# Mutating a nanobody against a Wohlfahrtiimonas hemerythrin domain-containing protein

Target sequence: MKRDPRLIEFSREHHSALKLGLLIKNSDDLPLLIKEIKKAKGMLLNHFAEEETDLLSIMNEMNSPNLVAQFESDHKQLRAYLHQSELALDDVKAFGALLTSHSRFEEKELFQAIQAYWAETETGNQ

Starting nanobody: QVQLVESGGSLVQPGGSLRLSCAASGRISYVNVMGWFRQAPGKEREFVAAIRLSDGSTNYADSAKGRFTLSRDNTKNTVYLQMNSLKPDDTAVYYCAAGFRSANPELEERYDYWGQGTQVTVSS

Predicted starting complex, target first:
Amino acid sequence: MKRDPRLIEFSREHHSALKLGLLIKNSDDLPLLIKEIKKAKGMLLNHFAEEETDLLSIMNEMNSPNLVAQFESDHKQLRAYLHQSELALDDVKAFGALLTSHSRFEEKELFQAIQAYWAETETGNQ
Amino acid sequence: QVQLVESGGSLVQPGGSLRLSCAASGRISYVNVMGWFRQAPGKEREFVAAIRLSDGSTNYADSAKGRFTLSRDNTKNTVYLQMNSLKPDDTAVYYCAAGFRSANPELEERYDYWGQGTQVTVSS
């Protein structure tokens, strides 16, 4: 399915997040992982905030409370990891796993649902 | 897929006021931010002001703060730029722009749709 232009930049950010998630999965080098997470922190925090600002009202119009609940819960947990001053390796691994599953949730479930909603409500504009 | 039509550009004396309008039509759901940019002869286009349509929050360039006010109508598909205390340095073609992603609204890459521009000339 072609990504809607309104979501393309968010999807590019998901690809970056998935790359970080893969690095975390494949490495036990804690100093390296902390460095890479710190490099990504600003982009990730901006990504979560901008999705909330620009997409949450659309998700509420869709009347999809399970998608909204997962979206908000994942963002809350990911922010909690990013704001911890110290992360043990187990915390880093949990963060990476959640970042991966969240990014896939958005690409494969949330964004697909948003695009279906837009296609249904904008049919006269095709 | 979104059309933007600017109006209100004119010749005005220094110290005068002018109100620009920009109406968006077409796929309005594609638009969550509308902004104004301007380009003076021989200069690069620069950000003036932007408004997020979902909540009405505004952002202004330093050159516009205190003199220009950006507002929207209740339907959120038309925006107005009120320009007061106009100076010769405000002479430019003013472009309306529209996009979806509303953060960092000073960046031209946020805007997928552009009007053709309206000329503002401040001269005695």

The site was largely helical and acidic. At the start, the binder's CDR3 lay against target E9, E13, E50 and D54, the hydrophobic F10, L55 and I58, and the loop residue R6. CDR1 reached toward target E122 and N125, and CDR2 met T53. Numbering is sequential along each chain, with no antibody scheme applied. All structures and binding effects here were computed, not measured in a laboratory.

## Trial 1: Y30P

Binder Y30, in CDR1, rested against target R6. Applied to this binder, Y30P was predicted to be highly beneficial for binding, and it became the current lead. Proline only grazed target R6, W118 and E122, while binder R101 traded its salt bridge with target E13 for one with D54. With so little direct contact, the gain may have come from reshaping the loop or removing an awkwardly placed tyrosine.

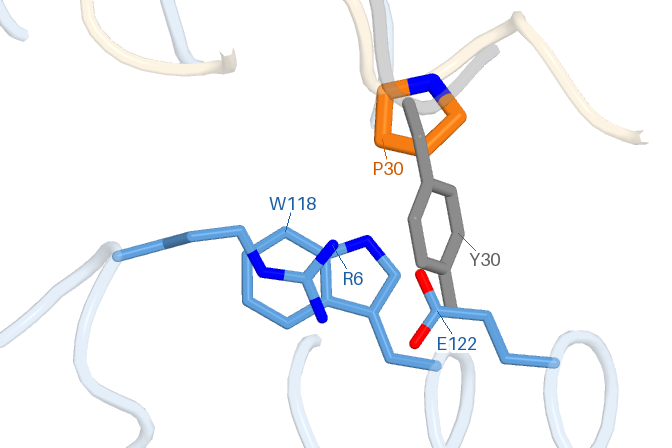
Y30P with target R6, W118 and E122, the old binder overlaid on the new pose (old side chain gray, new one orange, target residues blue). Dashes in these pictures mark polar contacts in a single prediction; the text goes by what most predictions agree on, which may be fewer bonds.

## Trial 2: A103F

Binder A103, in CDR3, sat against target E50. In the model, A103F strongly disfavored binding. The variant could not be placed reliably on the target. The ring may have been hard to accommodate in this background, though the contacts offered no explanation.

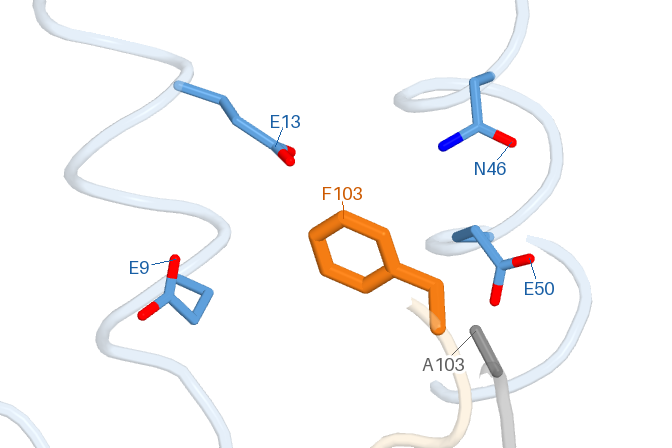
A103F with target E9, E13, N46 and E50.

## Trial 3: R27Y+N32D+S54Y

In CDR1, binder R27 formed a salt bridge with target E61 and a hydrogen bond with T121, while binder N32 hydrogen-bonded to target S57 and the D54 backbone. Binder S54, in CDR2, brushed target T53. With R27Y+N32D+S54Y, the predicted complex seemed far more loosely bound, and its geometry was uncertain. Losing a positive charge and adding a negative one plausibly suited this acidic surface poorly, but no mutation was tested alone.

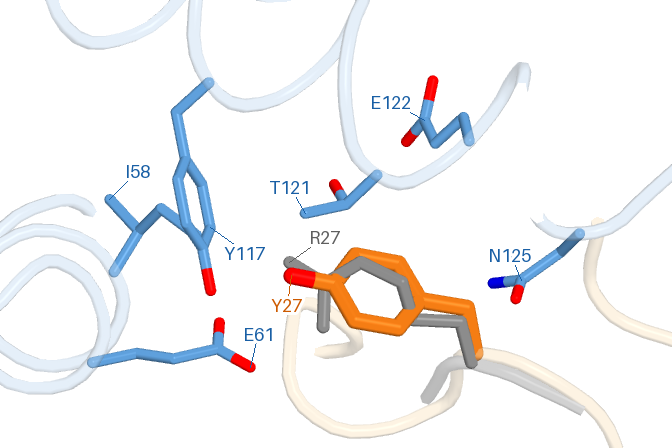
R27Y overlaid on the earlier pose, with target I58, E61, Y117, T121, E122 and N125.

## Trial 4: R101G

Binder R101, in CDR3, formed salt bridges with target E9, E50 and D54 and leaned on F10. The R101G variant was predicted to be a much looser binder than the current lead. No dependable pose emerged, probably because glycine removed the charge that engaged the acidic cluster and also loosened the loop.

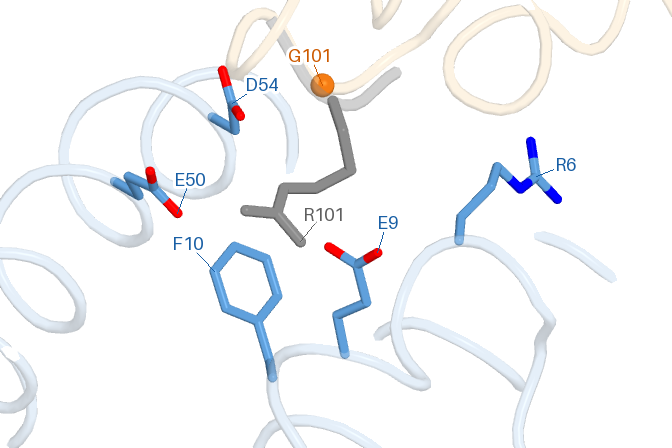
R101G overlaid on the earlier pose, with target R6, E9, F10, E50 and D54.

## Trial 5: F100W

Binder F100, in CDR3, nestled among target R6, D54, L55 and W118. For the F100W variant, predicted binding deteriorated sharply. The model found no convincing placement, suggesting that the larger indole did not fit where the phenyl ring had.

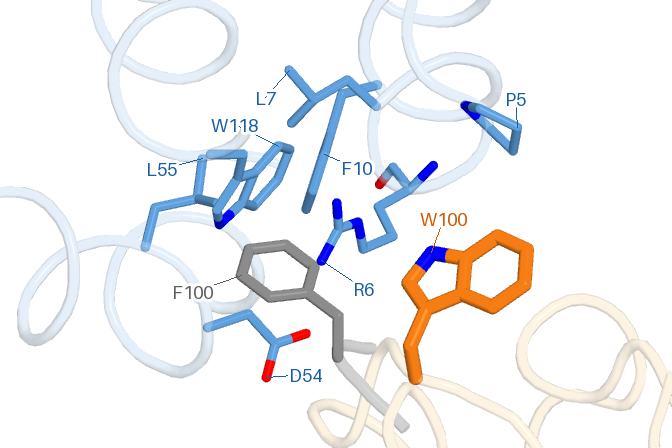
F100W with target P5, R6, L7, F10, D54, L55 and W118.

## Trial 6: P30W+A103F+E109S

Binder P30 lightly touched target R6, W118 and E122, and binder A103 met target E50. Binder E109, in CDR3, had no lasting target contact. Together, the mutations were predicted to be beneficial for binding, and all were carried into the current lead.

W30 spread across target I58, W118, T121 and E122 and hydrogen-bonded to E61, plausibly because indole offers both a broad face and an NH donor. F103 lay against target E50, T53 and D54, while S109 made no steady contact. The gain could not be assigned to any one mutation, but the contrast with trial 2 suggested that the effect of F103 depended on its background.

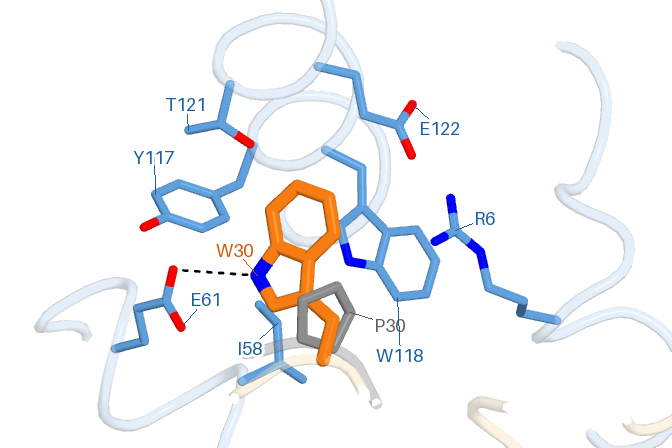
P30W with target R6, I58, E61, Y117, W118, T121 and E122.

## Trial 7: S102N+F103I+D112Y

In CDR3, binder S102 hydrogen-bonded to target D54 through both backbone and side chain. Binder F103 covered target E50, T53 and D54, and binder D112 touched target R6. This combination heavily disfavored binding in the prediction and left the pose unresolved. Disruption around target D54 was a possible cause, though this trial could not separate the mutations.

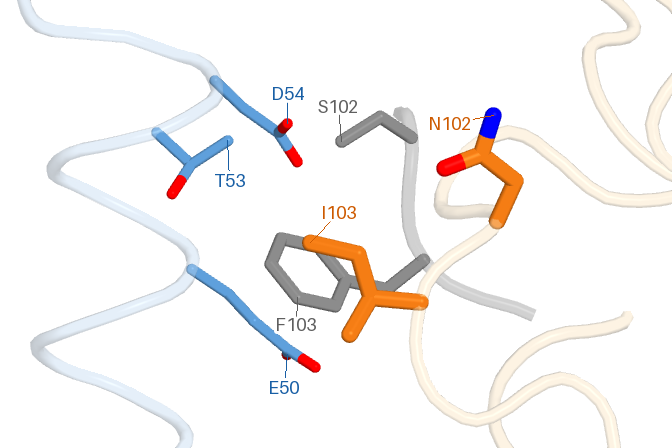
F103I and S102N with target E50, T53 and D54.

## Trial 8: W30L

Binder W30 contacted target I58, E61, W118, T121 and E122. With W30L, the modelled complex seemed much more loosely bound. The pose shifted, leaving leucine against target R6. Binder S29 lost its hydrogen bond to target E61, binder F100 left target W118, and binder R27 came near the like-charged target R6. Leucine probably could not supply the indole's reach or hydrogen bond.

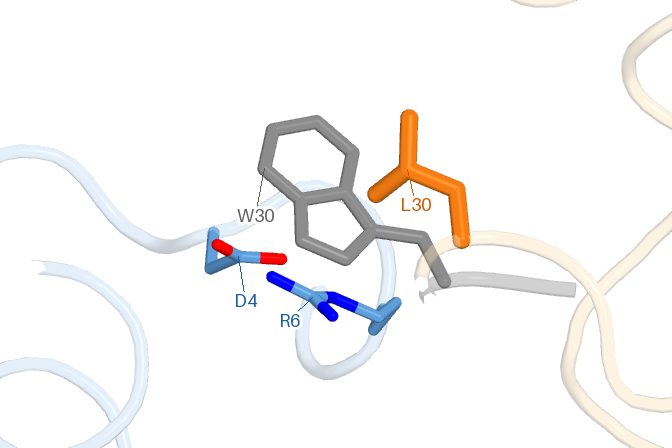
W30L with target D4 and R6, the old binder overlaid on the new pose.

## Trial 9: W30L+N104R+D112S

Binder W30 again started between target I58, E61 and the W118 region. In CDR3, binder N104 had no stable contact, and binder D112 touched target R6. The resulting variant was predicted to bind far more loosely than the current lead. The pose moved, L30 settled against target R6, and neither R104 nor S112 engaged the target consistently. W30L alone had caused a large drop, so it could account for this one.

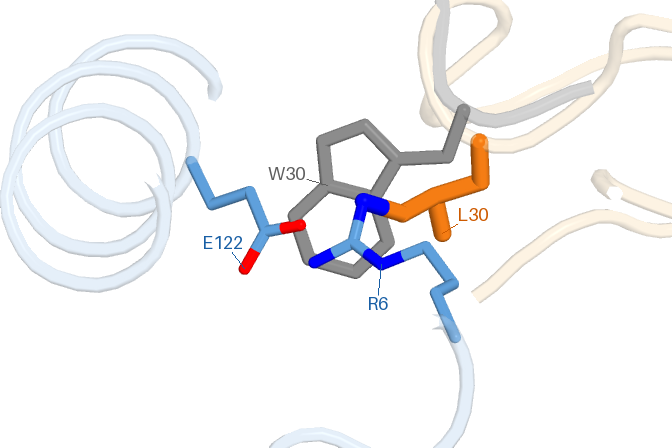
W30L with target R6 and E122, the old binder overlaid on the new pose.

## Trial 10: D112Y

Binder D112 lay against target R6. For the D112Y variant, predicted binding deteriorated, though not drastically. Tyrosine kept that contact, but binder R101 lost its salt bridge with target D54. Removing a negative charge near R6, or nudging CDR3, may have been responsible.

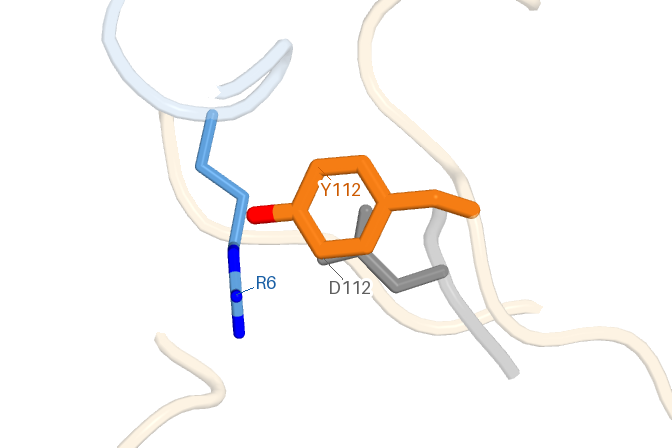
D112Y with target R6.

## Trial 11: S102N

Binder S102 held target D54 through its backbone and hydroxyl. Applied alone, S102N was predicted to be severely detrimental to binding. No trustworthy pose was found. The longer amide probably could not reproduce serine's close hydrogen-bond geometry, which would also suffice to explain trial 7.

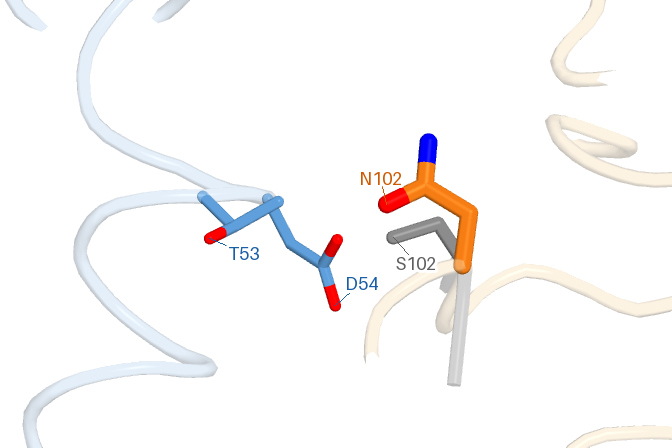
S102N with target T53 and D54.

## Trial 12: F100N

In the current lead, binder F100 contacted target R6, D54, L55, I58 and W118. F100N strongly disfavored modelled binding, and the variant had no well-defined position on the target. Asparagine likely left this partly hydrophobic pocket underfilled. Taken with F100W, this suggested a need for both nonpolar character and the right size.

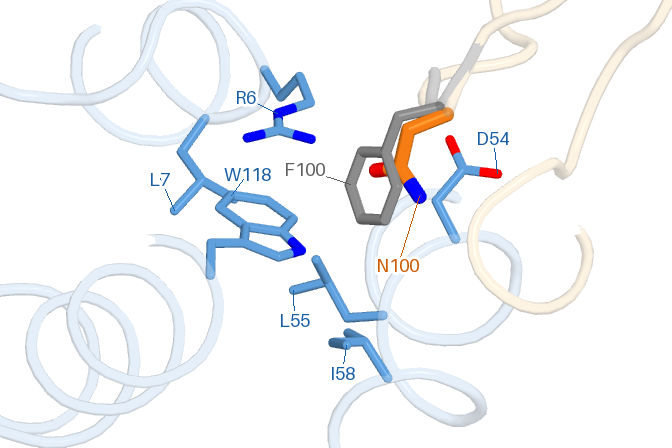
F100N overlaid on the earlier pose, with target R6, L7, D54, L55, I58 and W118.

## Trial 13: R110H

Binder R110, in CDR3, formed a salt bridge with target E9. With R110H, the predicted complex seemed far less tightly bound. Histidine still hydrogen-bonded to E9, but being shorter and mostly neutral, it was probably a poor substitute for the charge pair.

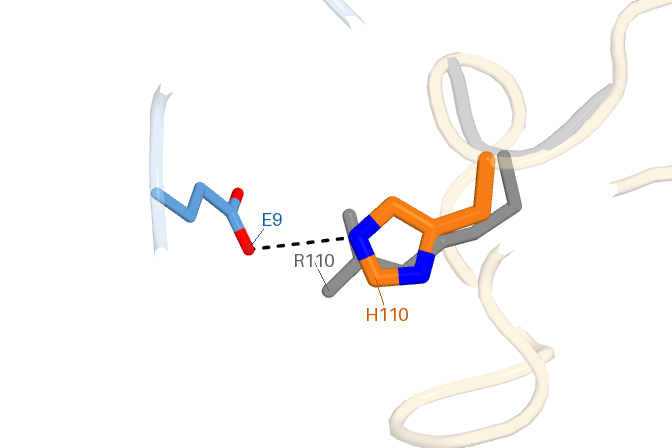
R110H with target E9.

## Trial 14: V31I

Binder V31, in CDR1, made no persistent target contact. The V31I variant was predicted to be a tighter binder and became the current lead. Isoleucine also stayed off the target, but binder S29 gained packing and a backbone hydrogen bond with target S57. The benefit was probably indirect, through the positioning of CDR1.

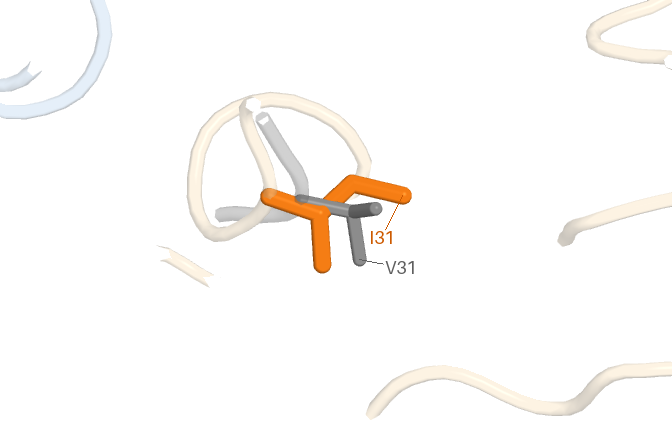
V31I, with no target residue close enough to be drawn.

## Trial 15: W30R

Binder W30 lay against target I58, Y117, W118, T121 and E122 and hydrogen-bonded to E61. For the W30R variant, predicted binding fell steeply. Arginine kept contact with target I58 and W118 and formed salt bridges with E61 and E122, but binder R27 lost its own bridge to E61, and binder S29 lost packing against target S57 and E61. The new charge pairs apparently did not make up for the indole's fit.

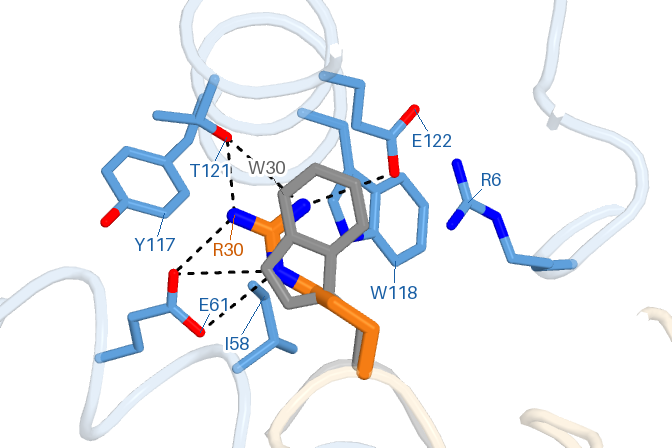
W30R with target R6, I58, E61, Y117, W118, T121 and E122.

## The final design

The best design came from trial 14 and differed from the start by Y30W+V31I+A103F+E109S. It was predicted to bind far better than the starting nanobody, with a confidently modelled interface.

Final sequence: QVQLVESGGSLVQPGGSLRLSCAASGRISWINVMGWFRQAPGKEREFVAAIRLSDGSTNYADSAKGRFTLSRDNTKNTVYLQMNSLKPDDTAVYYCAAGFRSFNPELESRYDYWGQGTQVTVSS

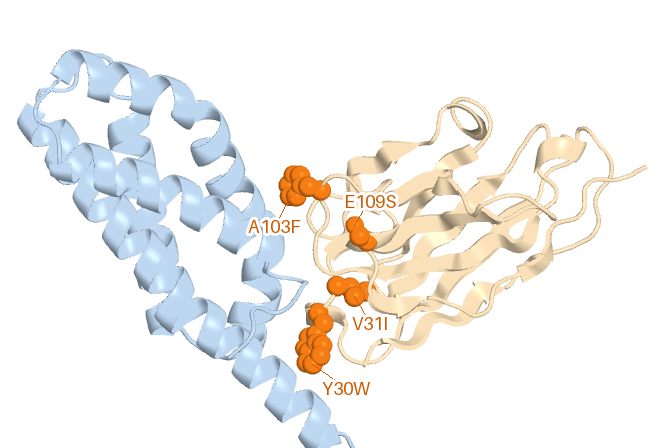
The whole final complex, with the target pale blue, the binder pale orange and side chains that differ from the start as orange spheres.

## What this target wants from a binder

The predictions favored a CDR3 with phenylalanine at 100 against target L55, I58 and W118, arginine at 101 for target E9, E50 and D54, and serine at 102 for target D54. They also preferred arginine at 110 beside target E9 and aspartate over tyrosine at 112 beside target R6.

In CDR1, they favored tryptophan at 30, spanning target I58, E61 and the helix around W118, with isoleucine at 31 as likely loop support. Binder R27, S29 and N32 supplied polar contacts, though their individual value was not isolated. Binder F103 was accommodated only alongside W30 and S109.

The predictions argued against resizing binder F100 or S102, removing the charge at 101 or 110, and replacing W30 with leucine or arginine. Even on this acidic surface, added salt bridges appeared to be no substitute for a well-fitted ring.